# Nanobody swaps against a Natronomonas PD(D/E)XK protein

The target was a PD(D/E)XK endonuclease domain-containing protein from Natronomonas.

Target sequence: MNTKERGDLTEVIAVAELKRYGYTVSTPVGETARYDLLLDTGAEILRIQCKTGWIRDEECLVFKACSTEYNASGHHANRSYEGEVDAFLVRNPDEDGLFFVPVSDAPSREMTLRLNGGAHPQQNAASEYRLDERLPF

Starting nanobody sequence: QVQLVESGGGLVQPGGSLRLSCVASGFTLSTGAMNWFRQAPGKEREFVAGVIGSGGSTYYADSVKGRFTVSRDDAKNTVYLQMNSLKPEDTGVYYCKRIDREIRQQLWGQGTQVTVSS

Predicted structure:
């Protein structure tokens, strides 16, 4: 499965899980929006970017908290989601877990979530970002 | 049968305190987050405070930081909201809420009224 197919799968899984919990979900028409979906909680509407993470050292889920854009010369550049996205929905592709990470909690490039014990205790614990834990609405 | 039941609301003067309780039935609180919301008449529900099941981290809306404290007593299957230095703008119906991973549902209590008035 290529990167685009993995991204598409993550979005479908995110929509399905949010709908299963009873939320209203909208997707933008076209490909220009910086978010993949709008999550309507009944109290707020949140702009959500879906991310497929990867496992590092069997201990950490990692995802890229920025996007890659092509500049005028065709080279890649990283672009923050600050001000354009409210939160990430991050998928663990190995175990189908979903994590809700507010943009304000994410660093500018990569974020690392500690999956289990034995990792560095000061790193963010993935269990504290599970969808059912961290989505306040 | 699973449910959440709020209690402890009432009428209080500005500057006063109240402690709300949310008692869970039919499941264990420690496996997921519990959040407090409030709704004033004619307004949308807004987030107030919450506690994460894993690790017990707490977080608060800006309007209540320093005045409200959320806590959890797993032995009593109860979450509390201690409300100090109450203001008239804190008036509303307070709800506790959970996203339950096992049943894949949002669970809301019926609410308890808090009125802050002279």
């Amino acid at each position: 499965m290529n990167t685009k197919e993995r991204g598409d799968l993550t979005e479908v899984i995110a929509v399905a899980e949010l709908k299963r919990y009873g939320y209203t979900v909208s997707t933008p028409v076209g490909e220009t929006a910086r978010y993949d979906l709008l999550l309507d909680t009944g109290a707020e509407i949140l702009r959500i970017q879906c991310k497929t993470g990867w496992i590092r050292d069997e201990e950490c889920l990692v995802f890229k908290a920025c996007s890659t854009e092509y500049n005028a010369s065709g080279h890649h550049a990283n672009r923050s989601y600050e001000g354009e996205v409210d939160a990430f929905l991050v998928r663990n592709p190995d175990e189908d877990g979903l994590f809700f990470v507010p943009v304000s909690d994410a660093p500018s490039r990569e974020m690392t979530l500690r999956l289990n014990g034995g990792a560095h205790p000061q790193q963010n614990a993935a269990s504290e970002y599970r969808l059912d834990e961290r989505l306040p609405f | 049968q699973v449910q959440l039941v709020e209690s402890g609301g009432g009428l209080v003067q500005p500057g006063g305190s109240l402690r709300l309780s949310c008692v869970a039935s039919g499941f264990t609180l420690s496996t997921g987050a519990m959040n407090w919301f409030r709704q004033a008449p004619g307004k949308e529900r807004e987030f107030v405070a919450g506690v994460i099941g894993s690790g017990g981290s707490t977080y608060y809306a800006d309007s209540v930081k320093g005045r409200f404290t959320v806590s959890r007593d797993d032995a009593k299957n109860t979450v509390y909201l201690q409300m100090n230095s109450l203001k008239p703008e804190d008036t509303g119906v307070y709800y506790c809420k959970r996203i339950d991973r096992e049943i894949r549902q949002q669970l809301w209590g019926q609410g308890t009224q808090v009125t802050v008035s002279s």

All structures and outcomes below are computed predictions, not laboratory measurements.

## CDR2 beside target E128 and E133

The first candidate combined two CDR2 swaps, I52→R and G55→S. I52 had rested against target E128 and E133, while G55 only grazed E128. Predicted binding was improved, and this candidate became the template, the running best on which further swaps were made. R52 formed a salt bridge with target E128 and a hydrogen bond to the E133 backbone, despite lying against the positively charged R134. Binder S55 and S54 also hydrogen-bonded to target E128. Hydrogen-bond donors probably suited this acidic patch, although neither swap was tested alone.

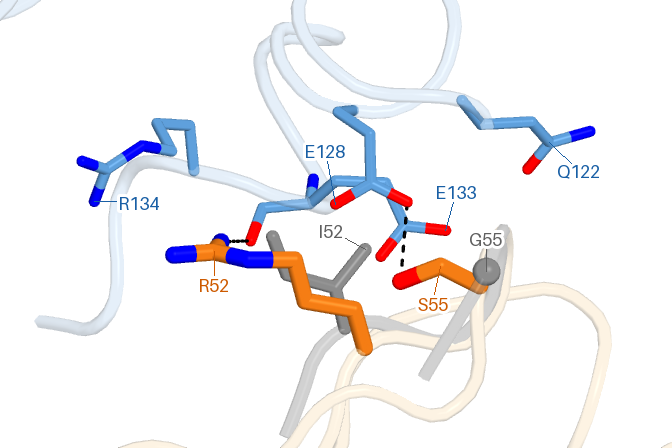
I52→R and G55→S near target E128, E133 and R134, with old side chains in gray, new ones in orange and target residues in blue. Each close-up shows one of several predicted models, with close polar atoms joined by dashes; the text follows the consensus of the predictions, so the two can differ.

R52→K and S55→N next replaced both of these partners of target E128. The pair ranked worse than the template. N55 kept a side-chain hydrogen bond to target E128, but K52 lost the salt bridge and backbone bond while staying near target R134. Positive charge alone apparently did not reproduce the network.

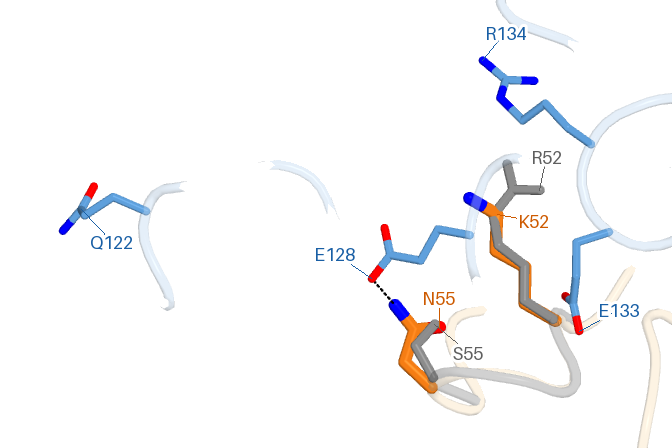
R52→K and S55→N near target E128, E133 and R134.

## CDR1 and neighboring loop positions

G32→N added a side chain to a CDR1 glycine that had lightly touched target R130, D132 and E133. Predicted binding was greatly reduced, and no reliable complex was obtained. There may have been too little room for asparagine.

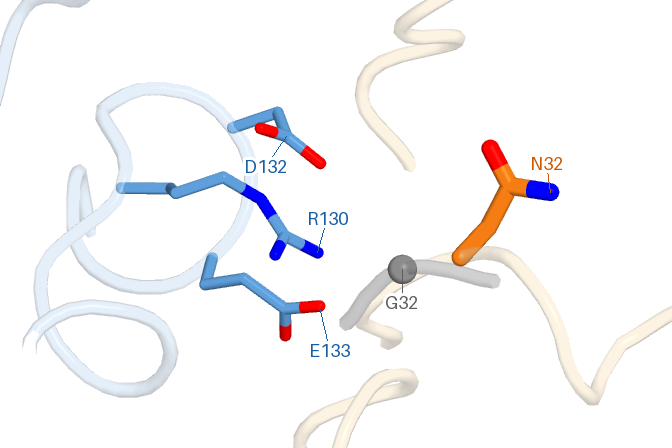
G32→N beside target R130, D132 and E133.

Another candidate paired M34→T in CDR1 with R52→L. M34 had no consistent target contact, whereas R52 engaged target E128, E133 and R134. It ranked far worse, and the binder could not be placed with confidence. Leucine cannot make arginine's polar bonds, and position 34 usually points into the nanobody core, so either swap could have been responsible.

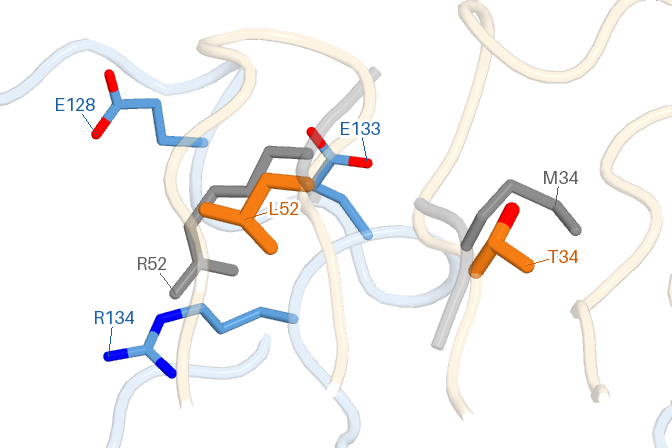
R52→L and M34→T, with target E128, E133 and R134.

In CDR3, I99→R replaced a residue nestled against target Y21, D132 and L135. The swap was predicted to impair binding severely. No trustworthy binding mode emerged, perhaps because a long, charged side chain fitted poorly into this largely hydrophobic site.

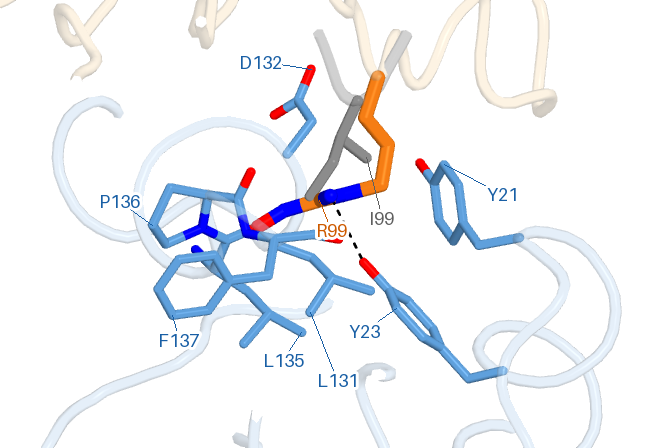
I99→R among target Y21, Y23, L131, D132 and L135.

T31→P altered a CDR1 residue whose backbone had hydrogen-bonded to target R130. Predicted affinity increased, and the swap entered the template. P31 gave up that bond and only brushed target D132 and E133, but its neighbors gained backbone hydrogen bonds, from binder G32 to target E133 and from binder A33 to the target D132 backbone. Proline may have held the loop in a shape that favored this pairing.

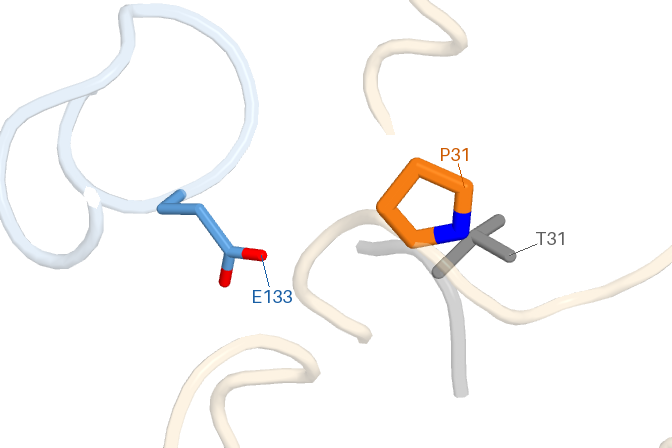
T31→P near target E133.

## CDR3 and CDR2 on either side of target D132 and E133

D100→T removed a CDR3 charge that had made only marginal contact with target Y21. This was predicted to be deleterious. T100 remained just as peripheral, but neighboring binder R101 lost its salt bridge to target D132, suggesting that the aspartate had helped to orient the loop.

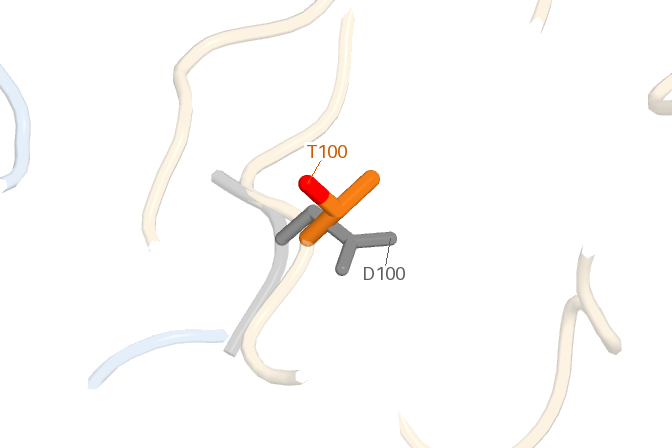
D100→T, with no target residue close enough to be drawn.

S55→Q and I99→V were made together. The serine had hydrogen-bonded to target E128, and the isoleucine had contacted target Y21, D132 and L135. Predicted affinity decreased sharply. Q55 lay against target E128 without hydrogen bonds, and the shorter V99 no longer reached target L135. Either loss, or both, could account for the result.

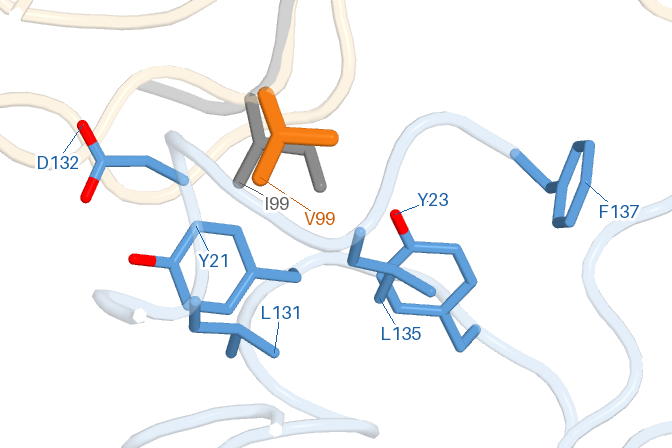
I99→V among target Y21, Y23, L131, D132 and L135.

R52→G removed a side chain that, in the current template, simply lay against target R134, without its earlier salt bridge. The candidate ranked far worse and gave no dependable complex. That contact between like charges hardly explained so large an effect, though glycine may also have loosened CDR2.

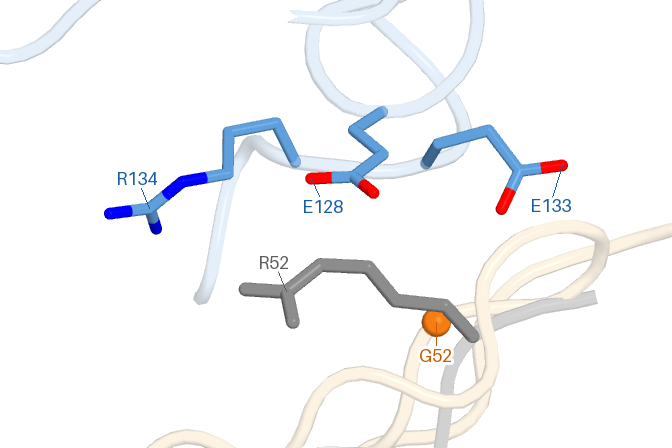
R52→G near target E128, E133 and R134.

Y59→V shortened a CDR2 residue that had just skimmed target E133. Predicted binding was reduced. V59 made no persistent target contact, and binder Q106 lost its hydrogen bond to the target Y21 backbone. The effect was probably indirect, by a route the contacts did not reveal.

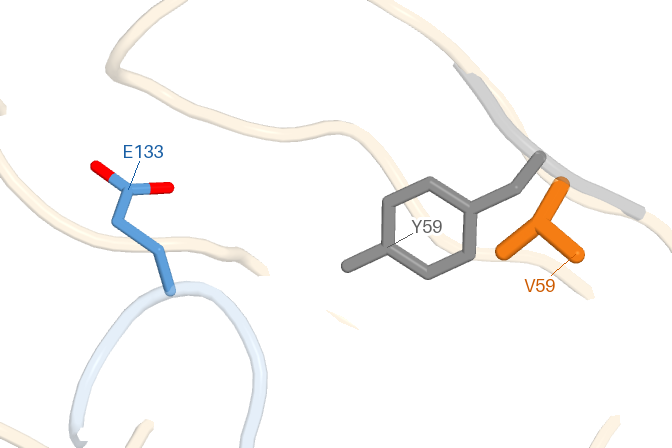
Y59→V near target E133.

Q106→F changed the CDR3 glutamine that bonded to the target Y21 backbone and leaned on Y23. It was predicted to be strongly deleterious. F106 touched target Y21, Y23 and L135, but its ring could not supply the hydrogen bond. Added hydrophobic contact seemed a poor substitute for that polar anchor.

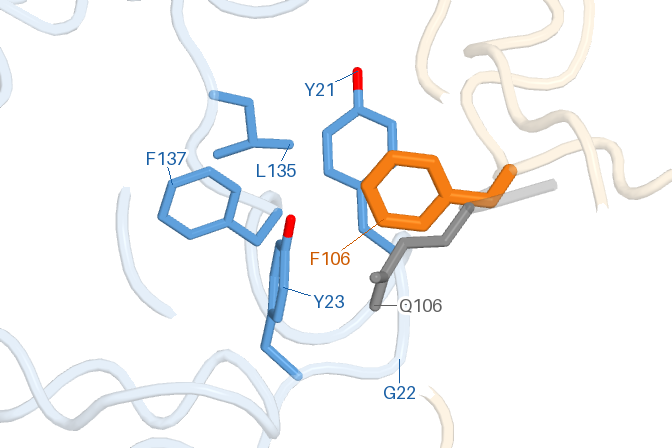
Q106→F beside target Y21, G22, Y23, L135 and F137.

## Loop contacts along the target helices

G32→A added a methyl group to the glycine whose backbone now bonded to target E133. The candidate ranked worse. A32 pressed against target D132 and lost that bond, although binder P31 and S54 gained others. Together with the asparagine result, this suggested a need for glycine's small size or backbone freedom.

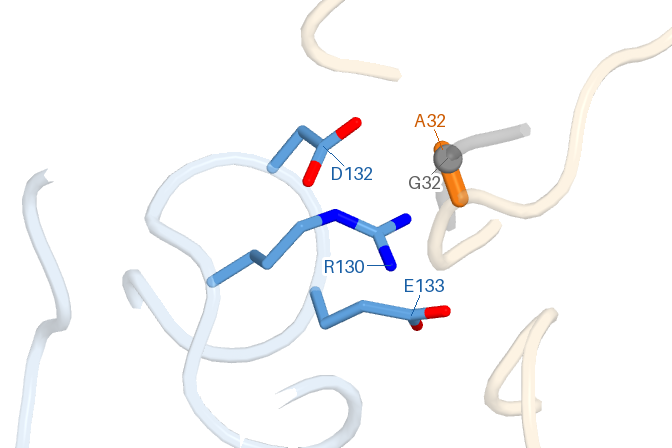
G32→A beside target R130, D132 and E133.

In CDR3, R104→K exchanged a residue that formed a salt bridge with target E17 and lay along R20 and Y21. Predicted binding was essentially unchanged, and the template kept arginine. K104 reproduced the same contacts, so either long, positive side chain appeared adequate.

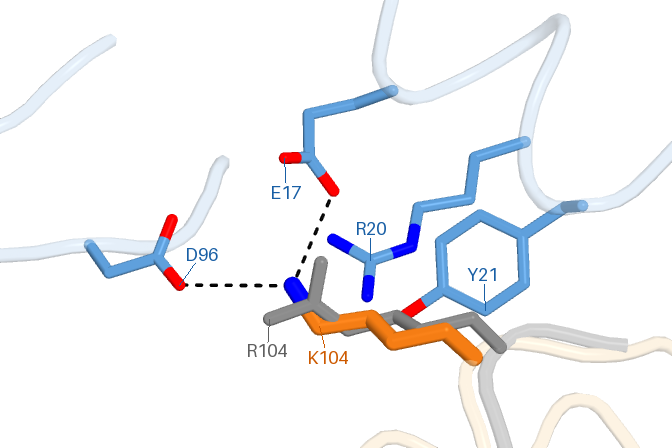
R104→K near target E17, R20 and Y21.

R52→W put a bulky ring in place of the arginine adjoining target R134. Predicted affinity decreased. W52 contacted target R134 and P136 and hydrogen-bonded to the R134 backbone, but binder A33 and G53 lost their backbone bonds to target E133. The ring may have made its own contacts at the expense of that network.

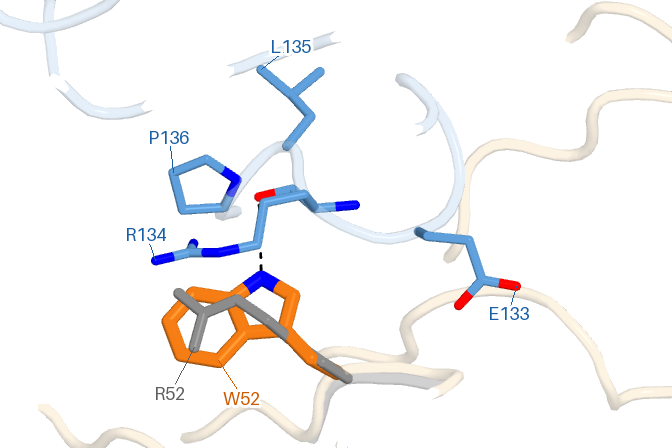
R52→W near target E133, R134, L135 and P136, with the old binder laid onto the new pose.

G32→V was combined with Y59→K. Both original residues had faced target E133, the glycine through a backbone bond and the tyrosine only faintly. The pair was predicted to impair binding greatly. The binder shifted, bringing its K59 and R52 against target F137, which framework residue F37 no longer touched. Backbone bonds from binder position 32 to target E133 and from A33 to target D132 disappeared. This fitted a preference for glycine at 32, but the lysine's share could not be separated.

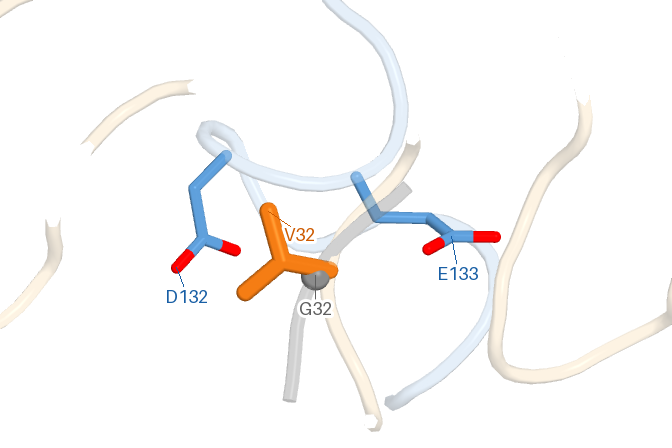
G32→V beside target D132 and E133.

## The target Y21, D132 and R134 surfaces

I99→L changed the branching of the side chain that met target Y21, D132 and L135. The swap was predicted to be beneficial and was carried into the template. L99 kept those contacts and also reached target Y23 and L131. Since leucine and isoleucine are the same size, the gain probably came from a better-fitting shape.

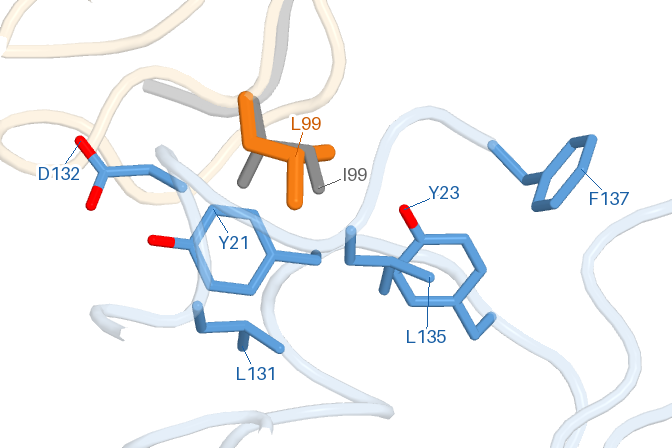
I99→L among target Y21, Y23, L131, D132 and L135.

R52→Y substituted a phenol ring for the arginine resting on target R134. Predicted binding was reduced. Y52 stayed against target R134 and hydrogen-bonded to it, while binder S54 lost its contact with target S127 and its bond to E128. As with tryptophan, an aromatic residue seemed to disturb nearby polar contacts.

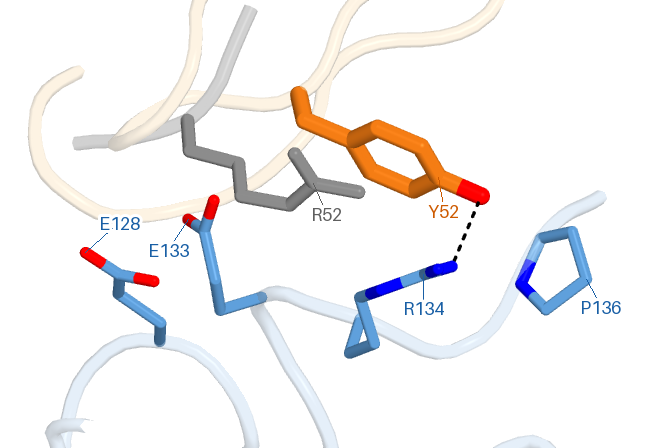
R52→Y near target E128, E133, R134 and P136.

R52→D was paired with R101→K in CDR3. R52 had adjoined target R134, and R101 had formed a salt bridge with target D132, close to R130. The candidate ranked far worse, and its placement on the target was too uncertain to interpret. Aspartate might have been repelled by target E128 and E133, but a cost from the lysine could not be excluded.

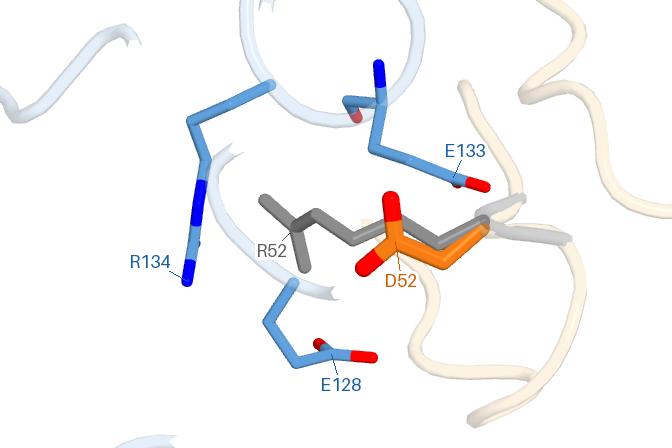
R52→D near target E128, E133 and R134, with the variant laid onto the earlier design's pose.

## The whole interface

The best design carried T31→P, I52→R, G55→S and I99→L. It ranked far better than the starting nanobody, and its interface was predicted with moderate confidence.

Final nanobody sequence: QVQLVESGGGLVQPGGSLRLSCVASGFTLSPGAMNWFRQAPGKEREFVAGVRGSSGSTYYADSVKGRFTVSRDDAKNTVYLQMNSLKPEDTGVYYCKRLDREIRQQLWGQGTQVTVSS

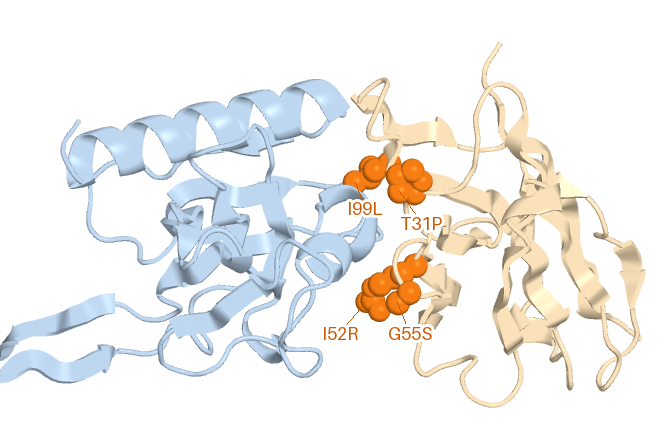
The final complex, with the target in pale blue, the binder in pale orange and side chains that differ from the start as orange spheres.

The predictions favored a binder that met target E128, D132 and E133 with hydrogen bonds, supplied by the binder backbone at G32, A33 and G53 and by serines at 54 and 55. Proline at 31 appeared to support this arrangement, and arginine fared best at 52, although its final contacts did not fully explain why. On the hydrophobic side, leucine at 99 best fitted target Y21, Y23, L131 and L135, while the unvaried framework residues F37 and F47 together covered target P136 and F137. Polar anchors completed the interface: binder R101 to target D132, binder Q106 to the target Y21 backbone, and arginine or lysine at 104 to target E17.

The predictions disfavored side chains at binder position 32, glycine or aromatic rings at 52, arginine at 99 and phenylalanine at 106. They also favored keeping binder Y59 and D100, despite their scant target contact. New local contacts generally did not pay when they displaced established hydrogen bonds, unless, as with P31, the adjoining backbone paired more closely with the target.